Target, a YbaB/EbfC family nucleoid-associated protein from Victivallis: MSKAKDIQANLKKFKEEMPTMEFSASSAGNLVKVTVSGDFMVKGVEIAPDANLNAAELQEAVLFATNSALIAAKAAAQAKMTEVTGGLGMDLPGIF

Starting nanobody: QVQLVESGGGLVQAGGSLRLSCAASGRTIKILAWGWFRQAPGKEREFVAVVISAVRFTDYAHSVKGRFTISRDNAKNTVYLQMNSLKPEDTAVYYCAVKAFEGGILIDRYWGQGTQVTVSS

Predicted complex (target, then binder):
């Protein structure tokens, strides 16, 4: 009984908190930084103004930083869902 | 073309420790994340731990937090799981997993073949 009420309260917090959280990741040398929200929206891309990358290198850096930030957000969501359910929940689809 | 080789499993008494390793081969891959999962007999595979390559982010299943530590060695393309204070409930086949880029394209996750961990009372 009390655990069910605790889970409901924690689930409400999860739904309210994740969209406001941000996760950032950078490429090698910190030349590209991408920030995403906990609801998996890209919020920003920063490219160092003195980055000396050709187009192919920049494309790879953006892909790496973006997907790293998204994976961090997915991992945080999975951890939060596990905490919310007291270990009763399943893995979120697409974490891996 | 990614191959994952787990090692370090075995039989250990409750309270003991084991260190699992998982090495990835493939020179064109960029690993985004490493994970450890486990599957006990008759149960579904469950998440154990994750480490993200580009950020200092780790996380753990509630049941192992404080006892298990995930780490990685970039030079060896290897992830580790240090398992301390082992309990019989930790008995399972442990799998490592990666999410990676290969040739600039995101590849679905790769799994190892698994390594058995058995914890006796």
């Amino acid at each position: 009984m009390s655990k069910a009420k605790d889970i409901q309260a924690n689930l409400k917090k999860f739904k309210e908190e994740m969209p406001t959280m941000e996760f950032s990741a950078s490429s090698a040398g910190n030349l590209v930084k991408v920030t995403v929200s906990g609801d998996f929206m890209v919020k920003g891309v920063e490219i160092a103004p003195d980055a000396n990358l050709n187009a192919a290198e920049l494309q790879e850096a953006v892909l790496f930083a973006t997907n790293s930030a998204l994976i961090a957000a997915k991992a945080a969501a999975q951890a939060k869902m596990t905490e919310v359910t007291g270990g009763l929940g399943m893995d979120l689809p697409g974490i891996f | 073309q990614v191959q994952l080789v787990e090692s370090g499993g075995g039989l250990v008494q409750a309270g003991g420790s084991l260190r699992l390793s998982c090495a990835a081969s493939g020179r064109t891959i960029k690993i985004l994340a490493w994970g450890w999962f486990r599957q006990a007999p008759g149960k579904e595979r469950e998440f154990v731990a994750v480490v993200i390559s580009a950020v200092r982010f780790t996380d753990y299943a509630h049941s192992v937090k404080g006892r298990f530590t995930i780490s990685r060695d970039n030079a060896k393309n290897t992830v580790y799981l240090q398992m301390n204070s082992l309990k019989p409930e930790d008995t399972a086949v442990y799998y490592c997993a990666v999410k990676a880029f290969e040739g600039g394209i995101l590849i679905d996750r790769y799994w190892g073949q698994g390594t058995q961990v058995t914890v006796s009372s």

The site centers on a target helix bearing Glu60, Phe64, Ile71 and Ala75, flanked by a strand at Ala25 and a tail ending in Phe96. The nanobody meets it mainly through its three binding loops, CDR1, CDR2 and CDR3. Numbering is sequential along each chain, with no antibody scheme.

All structures and binding effects here are predicted, and none is an experimental measurement. Each design mutates the baseline, the best nanobody so far, and is compared with it.

## Design 1

Problem: What does G35L+V98I do in CDR1 and CDR3?

Solution: The calculation disfavors it, and the baseline stays. Binder Gly35 and Val98 only graze target Phe96, and the variant has no reliable pose. Larger side chains may crowd this spot, but the pair does not reveal which matters.

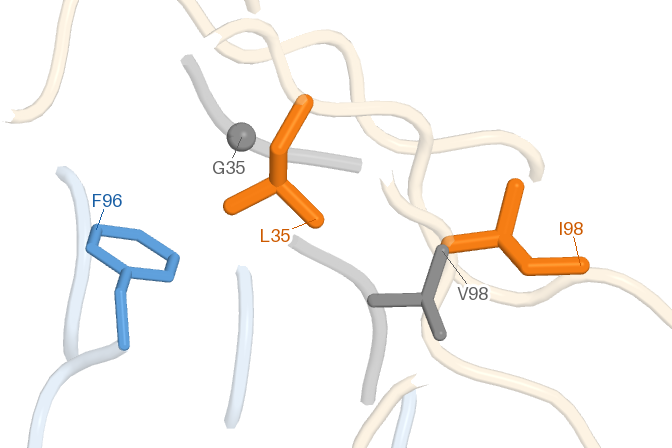
G35L+V98I near target Phe96, with old side chains gray, new ones orange and target residues blue. Dashes in these pictures mark polar contacts in a single prediction; the text goes by what most predictions agree on, which may be fewer bonds.

## Design 2

Problem: How does I52N+F101L, in CDR2 and CDR3, fare?

Solution: By the model, it is less likely to bind and is dropped. Binder Ile52 rests on target Ile71 and Ala72, while binder Phe101 covers target Leu63, Phe64 and Asn67. The variant cannot be placed confidently. A polar asparagine may suit the first, nonpolar patch poorly, though the leucine could also contribute.

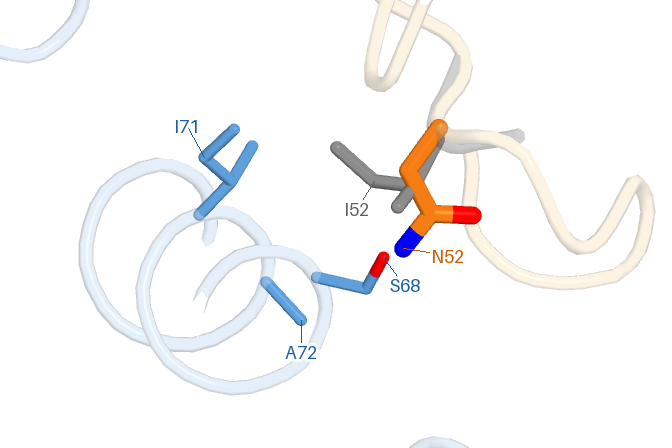
I52N near target Ser68, Ile71 and Ala72, with the variant laid onto the earlier pose.

## Design 3

Problem: What follows from K30H+V55M in CDR1 and CDR2?

Solution: It is disfavored by the calculation and set aside. Binder Lys30 forms a salt bridge with target Glu60 and lies against Phe64, and binder Val55 touches target Ala25. Histidine is shorter than lysine and mostly uncharged, while methionine is longer than valine. With no dependable pose, either remains a possible cause.

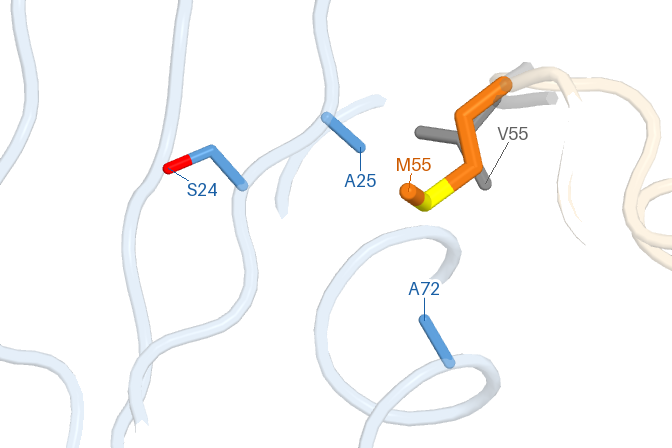
V55M near target Ser24, Ala25 and Ala72, with the variant laid onto the earlier pose.

## Design 4

Problem: How does K30H+F57L, also in CDR1 and CDR2, compare?

Solution: The model finds it less likely to bind, so the baseline holds. Besides replacing the lysine, it removes the binder's Phe57 ring from target Ala75 and Ala76. Small alanines leave an open surface that a broad ring may cover better than leucine, but the variant's pose is too uncertain to check.

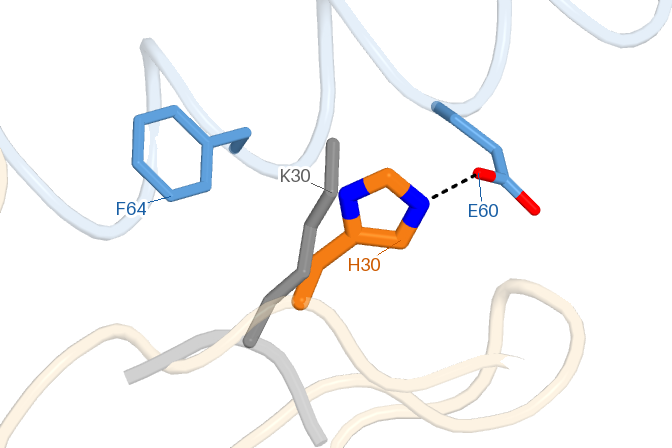
K30H beside target Glu60 and Phe64.

## Design 5

Problem: What is the effect of D59I in CDR2?

Solution: The calculation is about indifferent, and the mutation is not kept. Binder Asp59 only brushes target Ala75 and Ala79. A nonpolar replacement might seem suited to these alanines, but no trustworthy pose emerges to show any new packing.

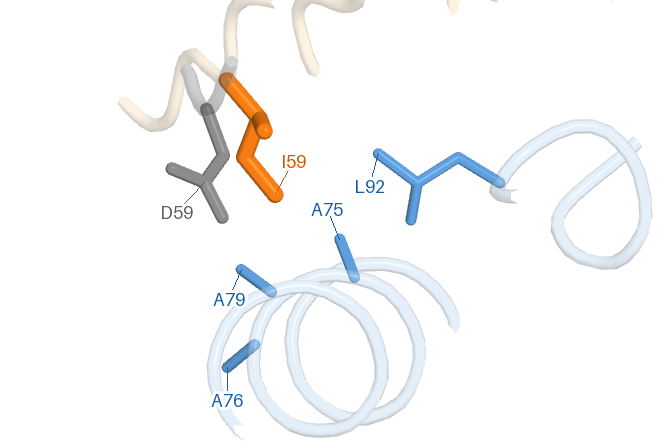
D59I near target Ala75, Ala76, Ala79 and Leu92.

## Design 6

Problem: What does V55A do in CDR2?

Solution: It is favored by the calculation and becomes the baseline. Binder Ala55 keeps valine's contact with target Ala25. Nearby, binder Ala54 gains a backbone-to-backbone hydrogen bond with target Ser26, binder Ile52 reaches target Ser68, and binder Phe57 reaches target Ala72. The smaller side chain probably lets the loop settle closer to both strand and helix.

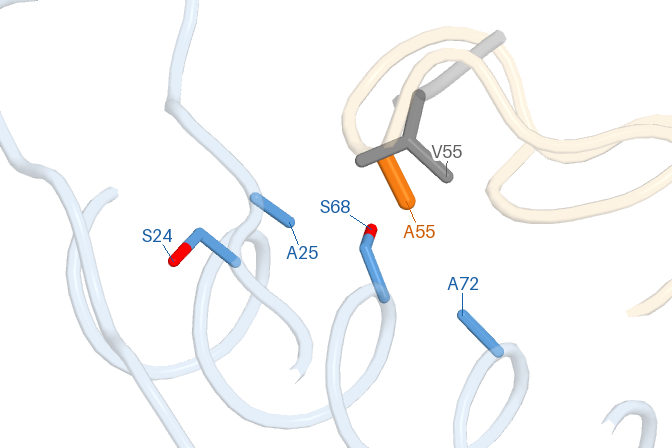
V55A among target Ser24, Ala25, Ser68 and Ala72.

## Design 7

Problem: How does I52V+V98I, in CDR2 and CDR3, fare?

Solution: Predicted binding is much the same, and the baseline stays. Binder Val52 retains target Ser68 and Ile71 but loses Ala72, and binder Phe101 slips off target Asn67. Binder Ile98, like valine, scarcely meets target Phe96. Its tolerance here casts suspicion on G35L in Design 1, although the baselines differ.

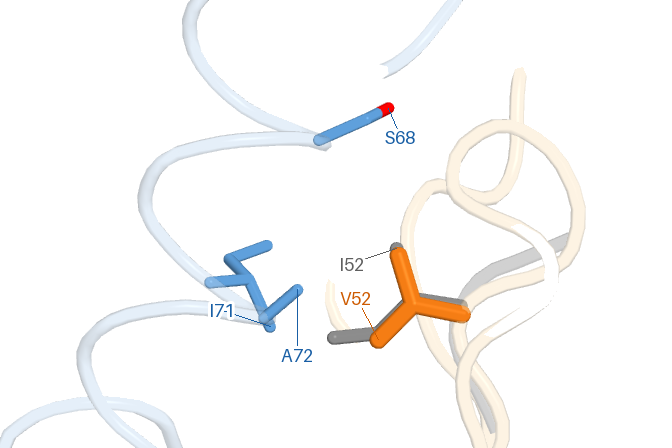
I52V beside target Ser68, Ile71 and Ala72.

## Design 8

Problem: What comes of G104Y+R109V, both in CDR3?

Solution: The calculation has no real preference, so neither is adopted. Where binder Gly104 hardly touches target Glu60 and Leu63, tyrosine packs against both and hydrogen-bonds to the backbone of target Ala56. Binder Val109 still touches target Phe96 but lacks arginine's hydrogen bond to its backbone, and binder Ala55 leaves target Ala25. The gains and losses may cancel.

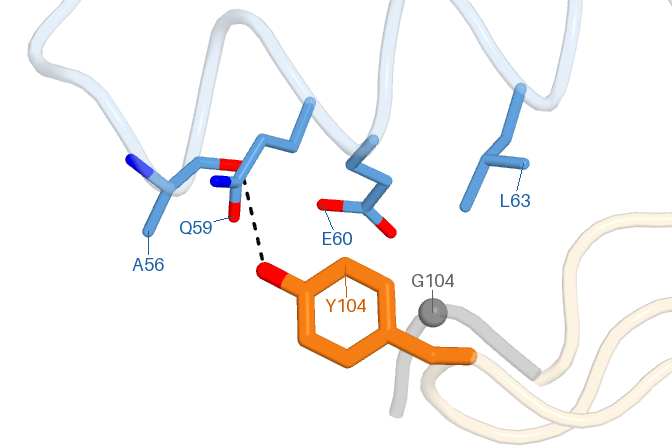
G104Y near target Ala56, Gln59, Glu60 and Leu63.

## Design 9

Problem: How does L32N+F101M, in CDR1 and CDR3, compare?

Solution: The calculation strongly favors it, making it the new baseline. Binder Leu32 lies against target Phe64, Asn67, Ser68 and Ile71. Asparagine keeps the packing on Phe64 and Ile71 while hydrogen-bonding to Ser68 and the Phe64 backbone. Binder Met101 covers target Leu63 and Phe64 as phenylalanine does, but gives up Asn67.

An amide plausibly suits this partly polar stretch of helix, and flexible methionine may mold to the nonpolar patch beside it. Neither is tested alone, so the credit belongs to the pair.

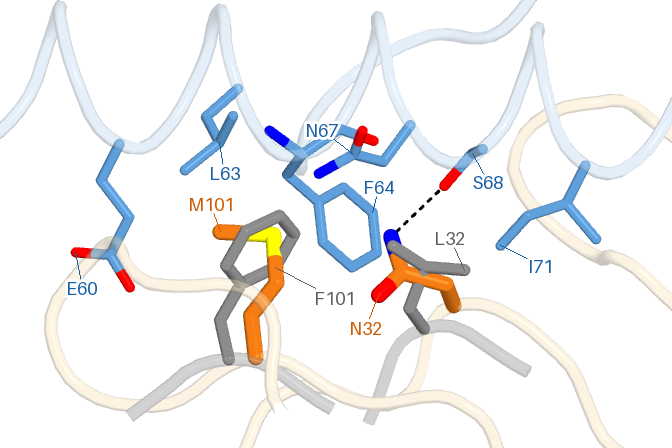
L32N+F101M near target Glu60, Leu63, Phe64, Asn67, Ser68 and Ile71.

## Design 10

Problem: What does A54D+F57L do in CDR2?

Solution: By the model, it is far less likely to bind and is discarded. Binder Ala54 bonds to the backbone of target Ser26 and touches Phe64, whereas aspartate holds no lasting contact. Binder Leu57 only skims target Ser24 and Ala72, where phenylalanine covers Ala72, Ala75 and Ala76. Binder Asn32 also loses target Ile71, though binder Phe47 gains target Ile95. Adding charge at a close approach and removing the ring may both unseat the loop.

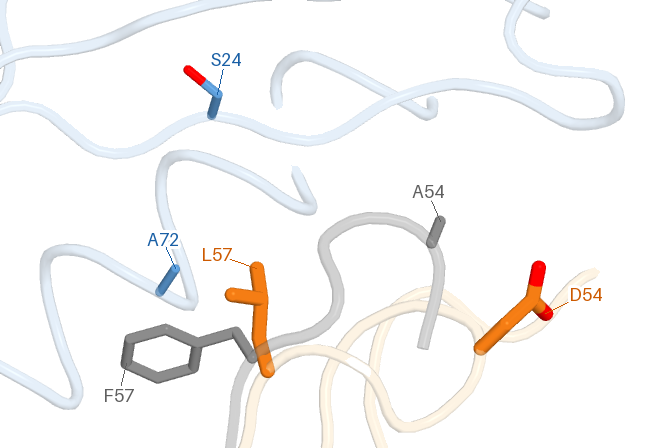
A54D+F57L near target Ser24 and Ala72, with the old binder laid onto the new pose.

## Design 11

Problem: What is the effect of K30R in CDR1?

Solution: The model rates it about equally likely to bind, and lysine stays. Binder Arg30 keeps the packing on target Phe64 but loses lysine's contact with target Glu60, salt bridge included. That bridge therefore seems dispensable, at least while a long, positive side chain still lies on Phe64.

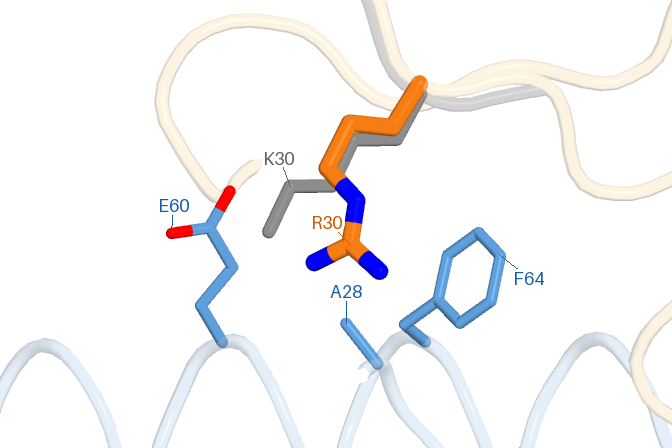
K30R near target Ala28, Glu60 and Phe64.

## Design 12

Problem: How does K30H+A33L, both in CDR1, fare?

Solution: It is disfavored by the calculation and not kept. Binder His30 holds neither of lysine's partners, target Glu60 and Phe64. Binder Leu33 adds target Ile95 to alanine's contacts with Ile71 and Phe96, and CDR3 gains contacts with target Asn67 and Ile71. However, binder Asn32 loses target Ile71 and its bond to the Phe64 backbone, and binder Ile52 loses target Ser68. The new contacts apparently do not compensate. Histidine is a recurring suspect, but is never tested alone.

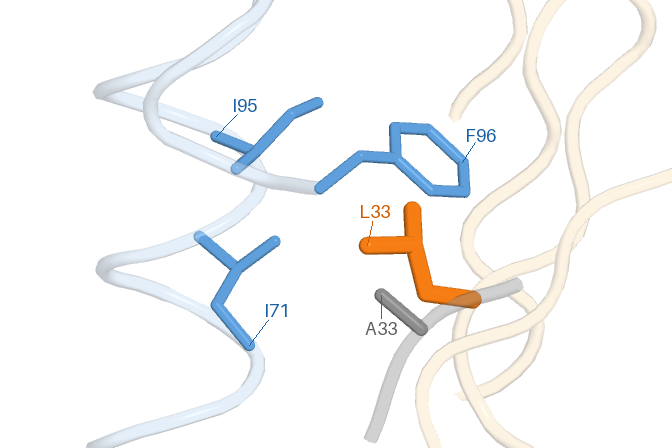
A33L beside target Ile71, Ile95 and Phe96.

## Design 13

Problem: What follows from S53P+R109S in CDR2 and CDR3?

Solution: The model finds it more likely to bind, and it becomes the baseline. Binder position 53 makes no stable contact as serine or proline. Binder Ser109 still touches target Phe96, without arginine's hydrogen bond to its backbone. Framework Phe47 of the binder gains target Leu92, while binder Ala55 loses target Ala25. These contacts do not clearly explain the gain. Proline may stiffen CDR2, or serine may leave the target's tail more room.

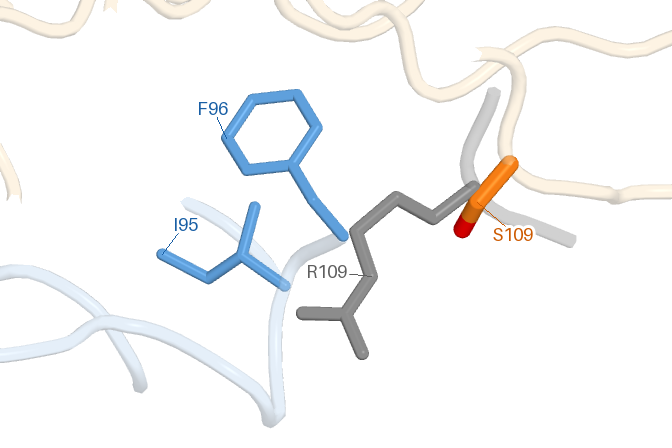
R109S beside target Ile95 and Phe96.

## Design 14

Problem: What does I52V+F57Y do in CDR2?

Solution: The calculation rates it about level, so the baseline holds. Binder Val52 keeps target Ser68 and Ala72 but loses Ile71. Binder Tyr57 preserves the ring's packing on target Ala72, Ala75 and Ala76 and adds a hydrogen bond to the Ala76 backbone. Either aromatic ring seems acceptable, with no net benefit evident from the extra bond.

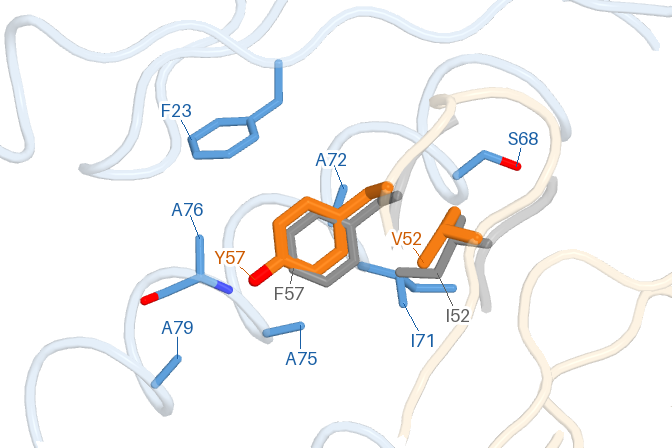
I52V+F57Y near target Phe23, Ser68, Ile71, Ala72, Ala75, Ala76 and Ala79.

## Design 15

Problem: How does I52V+I107P, in CDR2 and CDR3, compare?

Solution: Predicted binding barely changes, and neither mutation is carried forward. Binder Val52 again keeps target Ser68 and Ala72 without Ile71. Binder Pro107 packs on target Asn67, which isoleucine only grazes. This looks like an even exchange of small contacts.

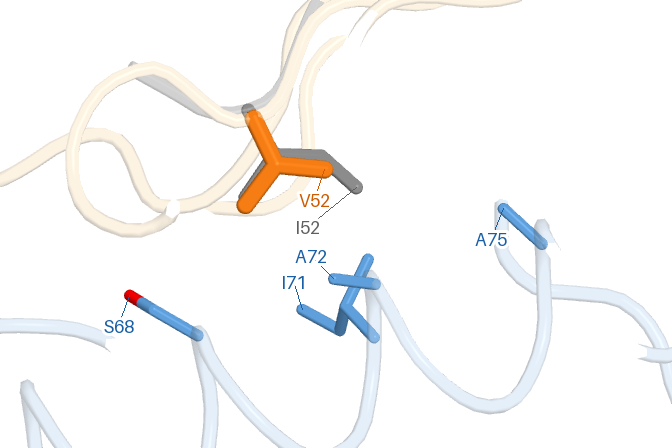
I52V beside target Ser68, Ile71, Ala72 and Ala75.

## Design 16

Problem: What comes of V50L+F57G, both in CDR2?

Solution: It is strongly disfavored by the calculation, and the baseline stays. Binder Val50 sits against target Phe96, and binder Phe57 covers target Ala72, Ala75 and Ala76. The variant yields no reliable pose. Glycine removes the ring entirely, which fits the setbacks with F57L, though the larger Leu50 may also crowd the target's tail.

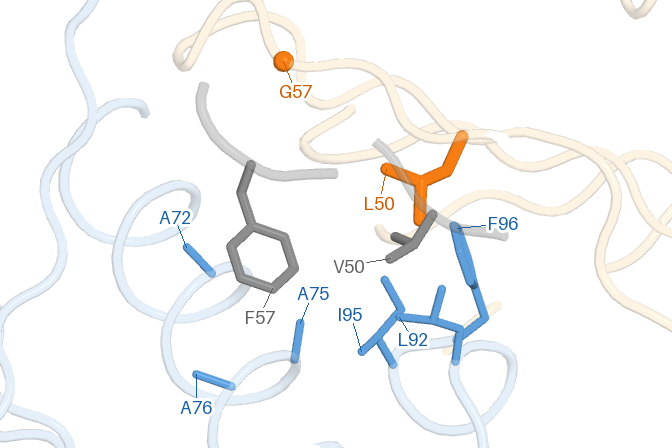
V50L+F57G near target Ala72, Ala75, Ala76, Leu92, Ile95 and Phe96.

## What this target wants

The best is Design 13, carrying L32N+S53P+V55A+F101M+R109S. It has a confidently modelled interface and is far more likely to bind than the start, by the model.

Final sequence: QVQLVESGGGLVQAGGSLRLSCAASGRTIKINAWGWFRQAPGKEREFVAVVIPAARFTDYAHSVKGRFTISRDNAKNTVYLQMNSLKPEDTAVYYCAVKAMEGGILIDSYWGQGTQVTVSS

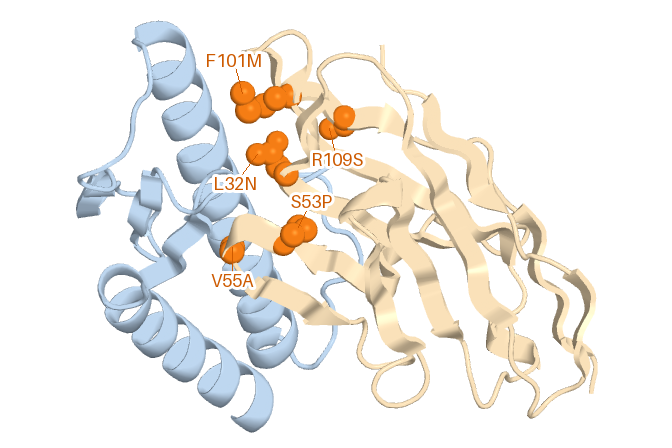
The final complex, with the target pale blue, the binder pale orange and side chains that differ from the start as orange spheres.

Along the target helix, the predictions favor polar Asn32 bonding to target Ser68 and the Phe64 backbone, together with Met101 on target Leu63 and Phe64. They support a long, positive side chain at binder position 30, isoleucine or valine at 52, and an aromatic ring at 57 over the target's alanines. Beside the target strand, they favor small alanines at binder positions 54 and 55.

At the tail, target Phe96 is cradled by binder Ala33, Phe37, Val50, Ala97, Lys99, Ser109 and Trp111, while binder Phe47 meets target Leu92. The predictions favor preserving this largely nonpolar pocket, with Ser109 preferred to arginine when accompanied by Pro53.

They weigh against histidine at binder position 30, asparagine at 52, aspartate at 54, losing the ring at 57, and added bulk at 33, 35, 50 or 55. Each of these warnings comes from paired mutations, so the individual blame remains uncertain.